Target: Prefoldin subunit 6, from Clupeocephala

Target sequence: MAESIQKKLKAELEKYTQIQKDVSMSVSARQKLETQAAENNIVKEELDLLDSSNTVFKLIGPVLVKQDLDEAKATVAKRLEYINGEIQRYETLLKDLEKKSEHQREVLTSLQQDFQKAQGLIAGKMVLLFSQVQLQELSRQSHSRSEEATLATGEGPGNCAEQRTEDNHENTLPMSVT

Starting binder: MSDSAERVLLIADADASRERLEEAIRQILAYLREHGQTGVYRIDVIQESEDGLRARERFLVAQ

This is the structural model for those sequences.
Amino acid sequence: MAESIQKKLKAELEKYTQIQKDVSMSVSARQKLETQAAENNIVKEELDLLDSSNTVFKLIGPVLVKQDLDEAKATVAKRLEYINGEIQRYETLLKDLEKKSEHQREVLTSLQQDFQKAQGLIAGKMVLLFSQVQLQELSRQSHSRSEEATLATGEGPGNCAEQRTEDNHENTLPMSVT
Amino acid sequence: MSDSAERVLLIADADASRERLEEAIRQILAYLREHGQTGVYRIDVIQESEDGLRARERFLVAQ
């Protein structure tokens, strides 16, 4: 029983870790796109300052080509449209990942409670058994080597502390909803 | 750099070397000279890939 819960807890923790990785990657990708949007807006602003009397050249490998200004403006505008669409896509993805992360935390909390209950039941039986053995051995001294010290290893897979709400900090989560 | 400077924009691949950009600028100046254009030019150089802007430099050149 406790073994089955522990195996499930490990599996669900791996899912949570993957969600956090996906969030980190998505934030990084969105930030890169925001930088690219800013860079392309600078190009657009430079092109907007030009008129038909100004000249645009494009260097393609070894070849220098005079380029049509309207075509250059259209290319940058289309690129910006794509980049802004991708930014919106990542914003939506991050909202979905946040919902998955919250759900996964609830799953982990429930499993951690179930694991503690299973460990408490086992520990309770061990205490009761030791009490009965102590009564039978009243005429003998006993070694107090405690196997239950190993049960204290239920410090849980590293995320037990994250339940202190913000103590794992927003470091475990990509947000700071405070 | 004055408002009277003629503007030129050079768009190059992100992997273009500095030597290639300098040669391209020389070619642009030769083209402008051949077409009766003299004066002060503001040459903005943009290096980009298909994904966006990688670098920007500005040159002010008189001829």

Every structure here is a computer model, and so is every effect on binding; none of it has been tested in the laboratory.

## Trial 1: Arg7Ala/Ile28Val

What happens when Arg7, on the binder's first strand, becomes alanine and Ile28, on its first helix, becomes valine?

The pair is predicted to be damaging, so the starting design remains the incumbent. There, Arg7 lies against the target's Leu49 and Leu50, while Ile28 rests on Phe57 and Leu64. The variant has no reliably modeled interface, so its new contacts cannot be read. Both swaps shorten a side chain that touches the target, and lost contact area is a likely reason. The trial cannot divide the blame between them.

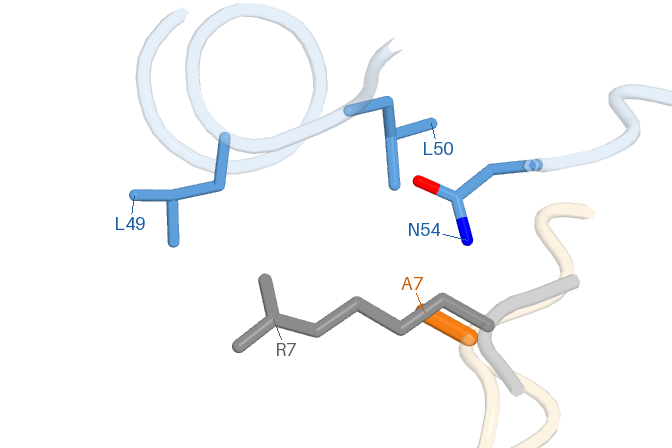
Arg7Ala in close-up, with the old side chain in gray, the new one in orange and the target's Leu49, Leu50 and Asn54 in blue. These views use one predicted model apiece and draw its polar contacts as dashes; the text follows the consensus of the predictions, so the two can differ.

## Trial 2: Glu6His/Arg7Tyr

Suppose Arg7 becomes tyrosine instead, and its strand neighbor Glu6 becomes histidine. How does the binder fare?

Worse than the incumbent: this combination is also predicted to be damaging, and the starting design stays in place. Glu6 has only a slight touch on the target's Ser53 and Asn54, and His6 holds no lasting contact. Tyr7 gives up Leu49 and Leu50 for Asn54, though its backbone now pairs with that of Thr55. Elsewhere, the binder's Asp13 gains hydrogen bonds at Leu59 and Gly61, and its Tyr31 reaches Lys66. With so many gains, the contacts do not readily explain the loss.

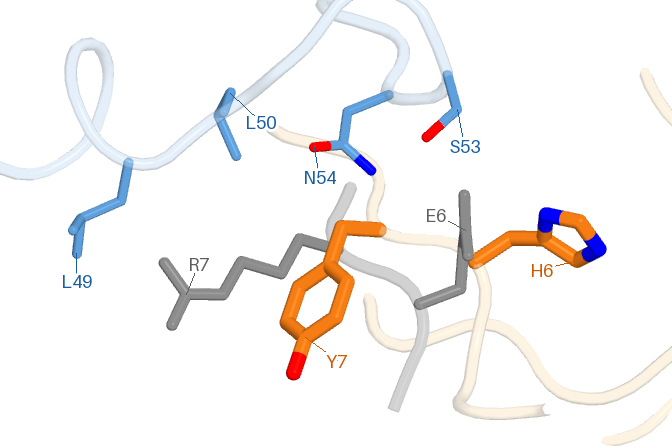
Arg7Tyr and Glu6His in close-up, with the target's Leu49, Leu50, Ser53 and Asn54.

## Trial 3: Asp13Tyr/Arg56His

Can Asp13, at the end of the first strand, become tyrosine while Arg56, on the third strand, becomes histidine?

The model advises against it. The double swap is predicted to be damaging, and the incumbent is unchanged. Arg56 lies on the target's Ile42 and forms a salt bridge with Glu46. His56 still rests on Glu46 but no longer forms that salt bridge, perhaps because histidine is mostly uncharged at neutral pH. Position 13 makes only faint contact either way, near Leu59. The loss at 56 is the clearer change, but the swaps were not tried separately.

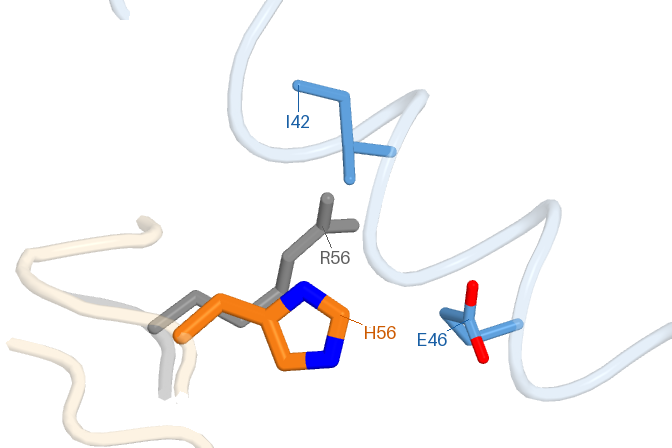
Arg56His in close-up, with the target's Ile42 and Glu46.

## Trial 4: Leu9Tyr/Ala24Trp

What if two nonpolar positions receive large aromatic side chains, with Leu9 on the first strand becoming tyrosine and Ala24 on the first helix becoming tryptophan?

This is predicted to be strongly damaging, and the starting design is kept. Leu9 sits against the target's Leu47 and Val56, and its backbone pairs with Thr55 and Phe57. Ala24 is a small residue resting on Leu59. The variant's interface is not modeled with confidence, so neither new side chain can be placed. Excess bulk where the old residues already fit closely is a plausible cause, though either swap could be chiefly responsible.

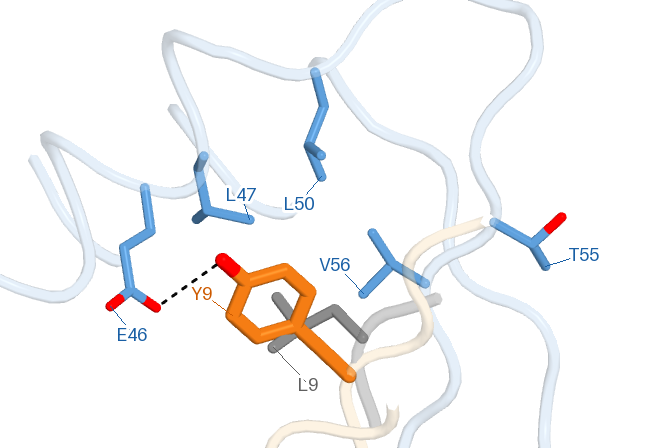
Leu9Tyr in close-up, with the target's Glu46, Leu47, Leu50, Thr55 and Val56.

## Trial 5: Arg56Glu/Arg58Trp

How does the third strand respond when Arg56 becomes glutamate and Arg58 becomes tryptophan?

Poorly, by the model's estimate: the pair is predicted to be damaging, and the incumbent survives. Both arginines form salt bridges with the target's Glu46, and Arg56 also covers Ile42. No dependable interface emerges for the variant. Charge offers a simple inference, since Glu56 would bring a negative group toward an acidic residue and Trp58 carries no charge to balance it.

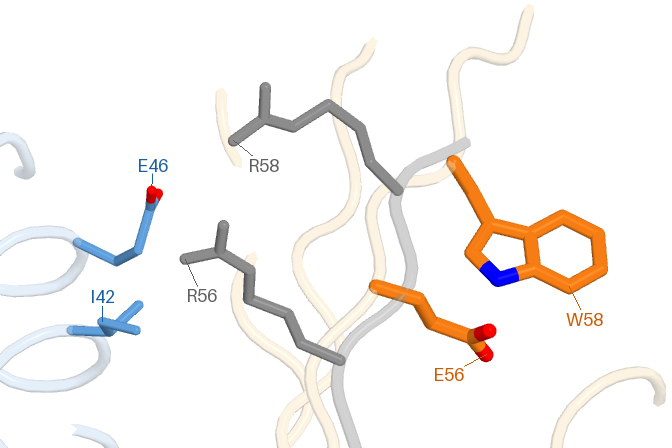
Arg56Glu and Arg58Trp in close-up, laid onto the earlier design's pose, with the target's Ile42 and Glu46.

## Trial 6: Leu53Glu

What does a single swap do at the start of the third strand, where Leu53 becomes glutamate?

It is predicted to be advantageous, and the variant becomes the new incumbent. The contacts do not say why. Leu53 lies on the target's Glu39 and Val43, whereas Glu53 has no stable partner. The whole binder shifts: the backbone of Arg7 now pairs with Thr55, Leu9 moves from Val56 to Glu46, and Ile11 moves from Lys58 to Val43. A salt bridge between the binder's Arg42 and Glu46 disappears. The gain accompanies a new pose, not a visible new bond at position 53.

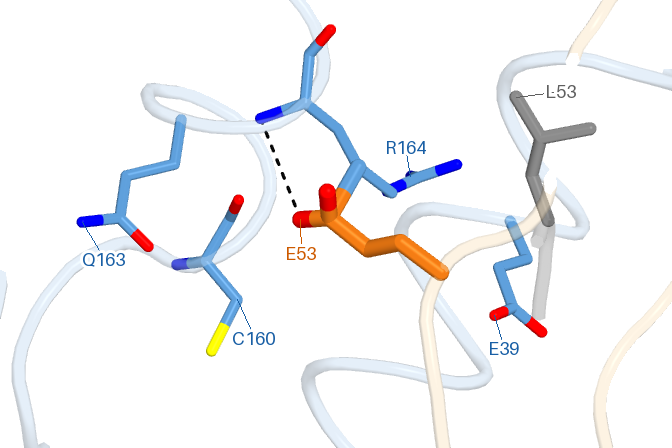
Leu53Glu in close-up, with the old binder laid onto the new pose and the target's Glu39, Cys160, Gln163 and Arg164.

## Trial 7: Ser49Gly/Glu57Val

From this new incumbent, can Ser49, in the loop before the third strand, become glycine while Glu57, on that strand, becomes valine?

The two together are predicted to be damaging, so the Glu53 design stands. The backbone of Ser49 hydrogen-bonds to the target's Glu39, and Gly49 loses that contact as the pose shifts again. Position 57 has no lasting contact before or after. Glycine's greater flexibility may unsettle the loop, but a contribution from Val57 cannot be excluded.

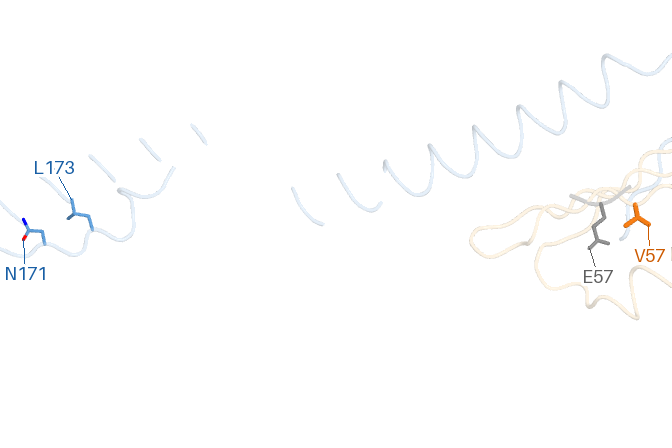
Glu57Val in close-up, with the target's Asn171 and Leu173.

## Trial 8: Arg20Ala/Ser49Asp

What if Arg20, on the first helix, is cut back to alanine and Ser49 becomes aspartate?

The outcome is again predicted to be damaging, and the incumbent is retained. Arg20 covers the target's Leu59 and Pro62, and its side chain hydrogen-bonds to the backbone of Pro62. Ala20 is left with a faint touch on Leu59, as expected of a side chain too short to reach further. Asp49 loses the backbone bond to Glu39, while the binder's Glu48 now sits against that same acidic residue. Both positions lose contact, so the cause remains shared.

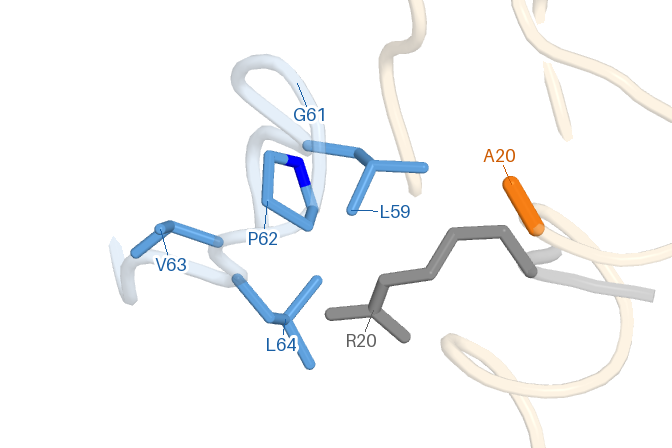
Arg20Ala in close-up, with the target's Leu59, Gly61, Pro62, Val63 and Leu64.

## Trial 9: Glu6Thr/Glu53Phe

Position 53 changes once more, from glutamate to phenylalanine, along with Glu6 to threonine. Where does that lead?

To a new incumbent: the pair is predicted to be advantageous. Phe53 settles among the target's Asn40, Val43, Thr75, Val76 and Arg79, and its backbone hydrogen-bonds with Asn40. Glu53 had no steady contact at all. A large, nonpolar ring probably suits this patch because it can cover several residues at once. Thr6 only grazes Asn54, much as Glu6 did. The pose shifts too, returning Leu9 to Val56 and Ile11 to Lys58, so the gain belongs to the combination.

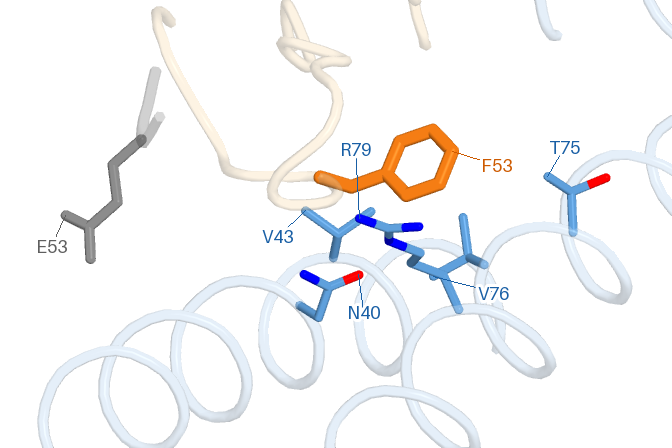
Glu53Phe in close-up, with the old binder laid onto the new pose and the target's Asn40, Val43, Thr75, Val76 and Arg79.

## Trial 10: Leu9Ile/Ala55Pro

Now Leu9 becomes isoleucine and Ala55, on the third strand, becomes proline. Does the binder change for better or worse?

For the better: the swaps are predicted to be advantageous, and both enter the incumbent. Ile9 keeps every contact of Leu9, namely the target's Leu47, Leu50 and Val56 plus backbone pairing with Thr55 and Phe57. Pro55 lies firmly on Ile42 and Val43, where Ala55 had only brushed Val43. The larger nonpolar surface at 55 is a reasonable explanation, though Ile9 may also contribute.

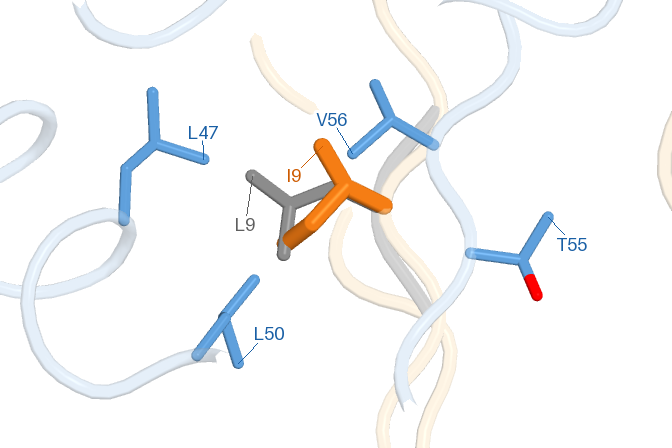
Leu9Ile in close-up, with the target's Leu47, Leu50, Thr55 and Val56.

## Trial 11: Arg20Phe/Phe53Ala

What follows if Arg20 becomes phenylalanine and Phe53 becomes alanine?

A large setback: the pair is predicted to be strongly damaging and is not kept. Ala53 retains the backbone bonds to the target's Asn40 but touches only Val43 with its side chain, leaving Thr75, Val76 and Arg79 uncovered. Phe20 rests on Gly61 and Pro62, without the side-chain hydrogen bond that Arg20 makes to Pro62's backbone. A new salt bridge between the binder's Glu48 and Arg79 does not compensate. Lost nonpolar cover at 53 is a likely factor, but this trial alone cannot isolate it.

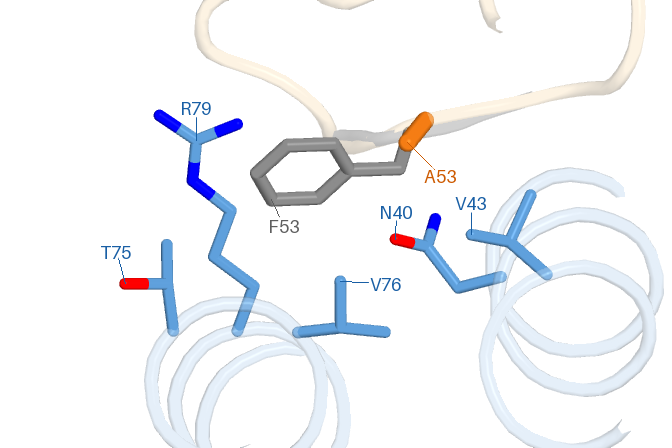
Phe53Ala in close-up, with the target's Asn40, Val43, Thr75, Val76 and Arg79.

## Trial 12: Phe53Thr

And if Phe53 alone becomes threonine, with Arg20 left in place?

The swap is predicted to be strongly damaging by itself, so Phe53 stays. Thr53 keeps a backbone bond to the target's Asn40 and gains a hydrogen bond to Arg79, but it no longer covers Val43, Thr75 or Val76. Glu48 again forms a salt bridge with Arg79, while Ile9 loses Leu47. Threonine is smaller and more polar than phenylalanine, and the new polar bonds apparently cannot replace the ring's broad contact.

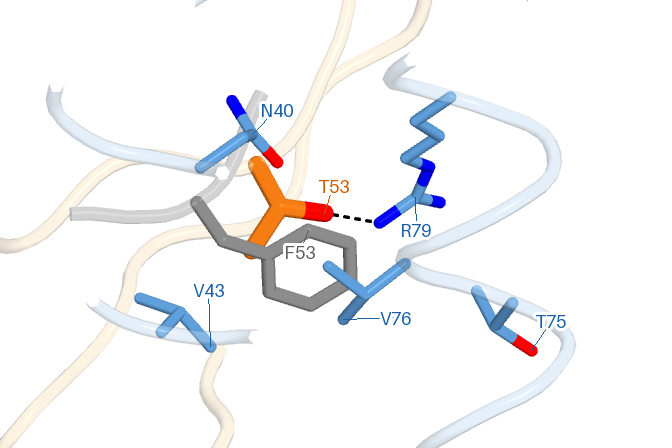
Phe53Thr in close-up, with the target's Asn40, Val43, Thr75, Val76 and Arg79.

## Trial 13: Ile11Val/Gln27Pro

Can Ile11, on the first strand, become valine while Gln27, on the first helix, becomes proline?

The change is predicted to be tolerated, with no clear gain or loss, and the incumbent is left as it was. Val11 keeps its backbone pairing with the target's Phe57 and Leu59 and still lies on Lys58, but it loses Val56. Position 27 barely meets Leu64 in either form. The binder's Ala12 and Ala24 both let go of Leu59. Valine is only slightly smaller than isoleucine and equally nonpolar, which fits the small effect.

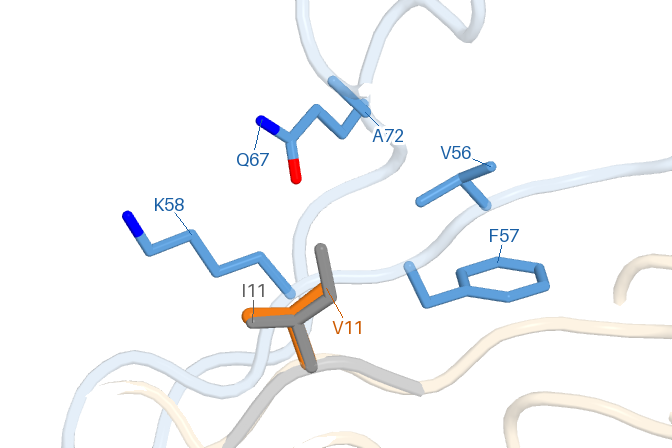
Ile11Val in close-up, with the target's Val56, Phe57, Lys58, Gln67 and Ala72.

## Trial 14: Arg7Lys

What if Arg7 keeps its positive charge but becomes lysine?

This too is predicted to be tolerated, about level with the incumbent, which is not replaced. Lys7 still lies on the target's Leu50, and its backbone still bonds to Asn54. It loses Arg7's salt bridge with Glu46, while Arg20 gains a side-chain bond to the backbone of Gly61. Lysine's similar length and charge may explain why so little changes.

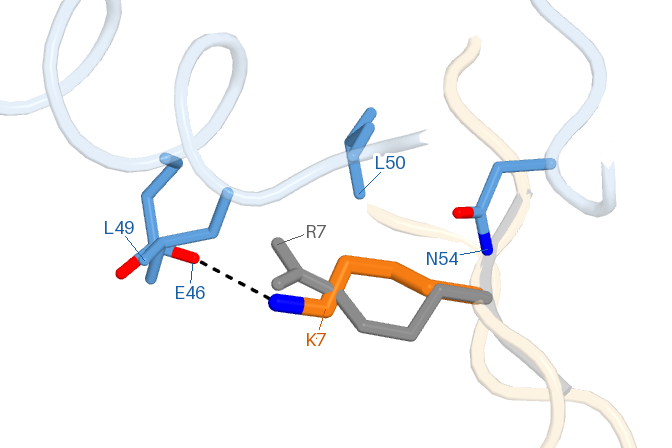
Arg7Lys in close-up, with the target's Glu46, Leu49, Leu50 and Asn54.

## Trial 15: Leu10Tyr/Gly52Asp

How does the binder take tyrosine in place of Leu10, on the first strand, together with aspartate in place of Gly52, in the loop before Phe53?

Badly: the pair is predicted to be strongly damaging, and the incumbent holds. Leu10 rests on the target's Phe57, and Gly52 passes close to Asn40 and Arg79. The variant yields no trustworthy interface, so the contacts cannot show which swap matters more. Tyrosine's extra size and polar hydroxyl may suit the space beside Phe57 poorly.

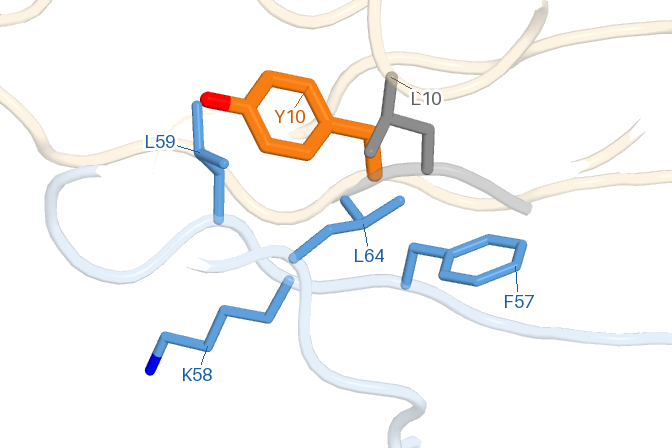
Leu10Tyr in close-up, with the target's Phe57, Lys58, Leu59 and Leu64.

## The overall best

Which design leads after the last trial? It is the one from trial 10, predicted to be far better than the start, from which it differs by Glu6Thr/Leu9Ile/Leu53Phe/Ala55Pro.

Final binder: MSDSATRVILIADADASRERLEEAIRQILAYLREHGQTGVYRIDVIQESEDGFRPRERFLVAQ

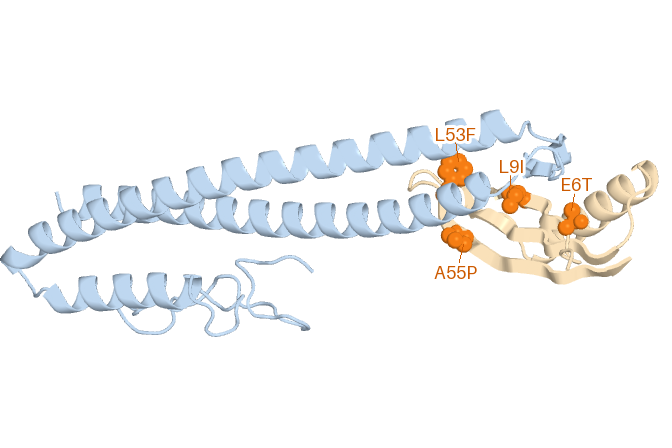
The whole final complex, with the target in pale blue, the binder in pale orange and the side chains that differ from the start as orange spheres.

## What this target wants from a binder

Which positions carry the interface, and what does each need? The predictions favor a large aromatic side chain at 53, set against the target's Asn40, Val43, Thr75, Val76 and Arg79. This is the best-supported lesson, because threonine alone there is strongly damaging. Glutamate did improve on leucine in an earlier pose, so the advice applies to the final arrangement.

The first strand favors compact nonpolar residues at 9, 10 and 11, facing Leu47, Leu50, Val56 and Phe57. Isoleucine at 9 and valine at 11 appear in favorable or neutral pairs, while tyrosine at 9 or 10 appears only in strongly damaging ones. Proline at 55 looks useful against Ile42 and Val43, though it was tried only alongside Ile9.

Near the acidic Glu46, positive charge is the safer choice. Lysine can stand in for arginine at 7, and replacing Arg56 went badly in both pairs that tried it. At 20, arginine's reach to Leu59 and Pro62 seems worth keeping, although each replacement came with another swap.

What should be avoided? The predictions speak against small or polar side chains at 53 in the final pose, negative charge facing Glu46, and bulky aromatics forced into the close-fitting first strand. Changes at Ser49 also call for caution, since both pairs that included one were damaging.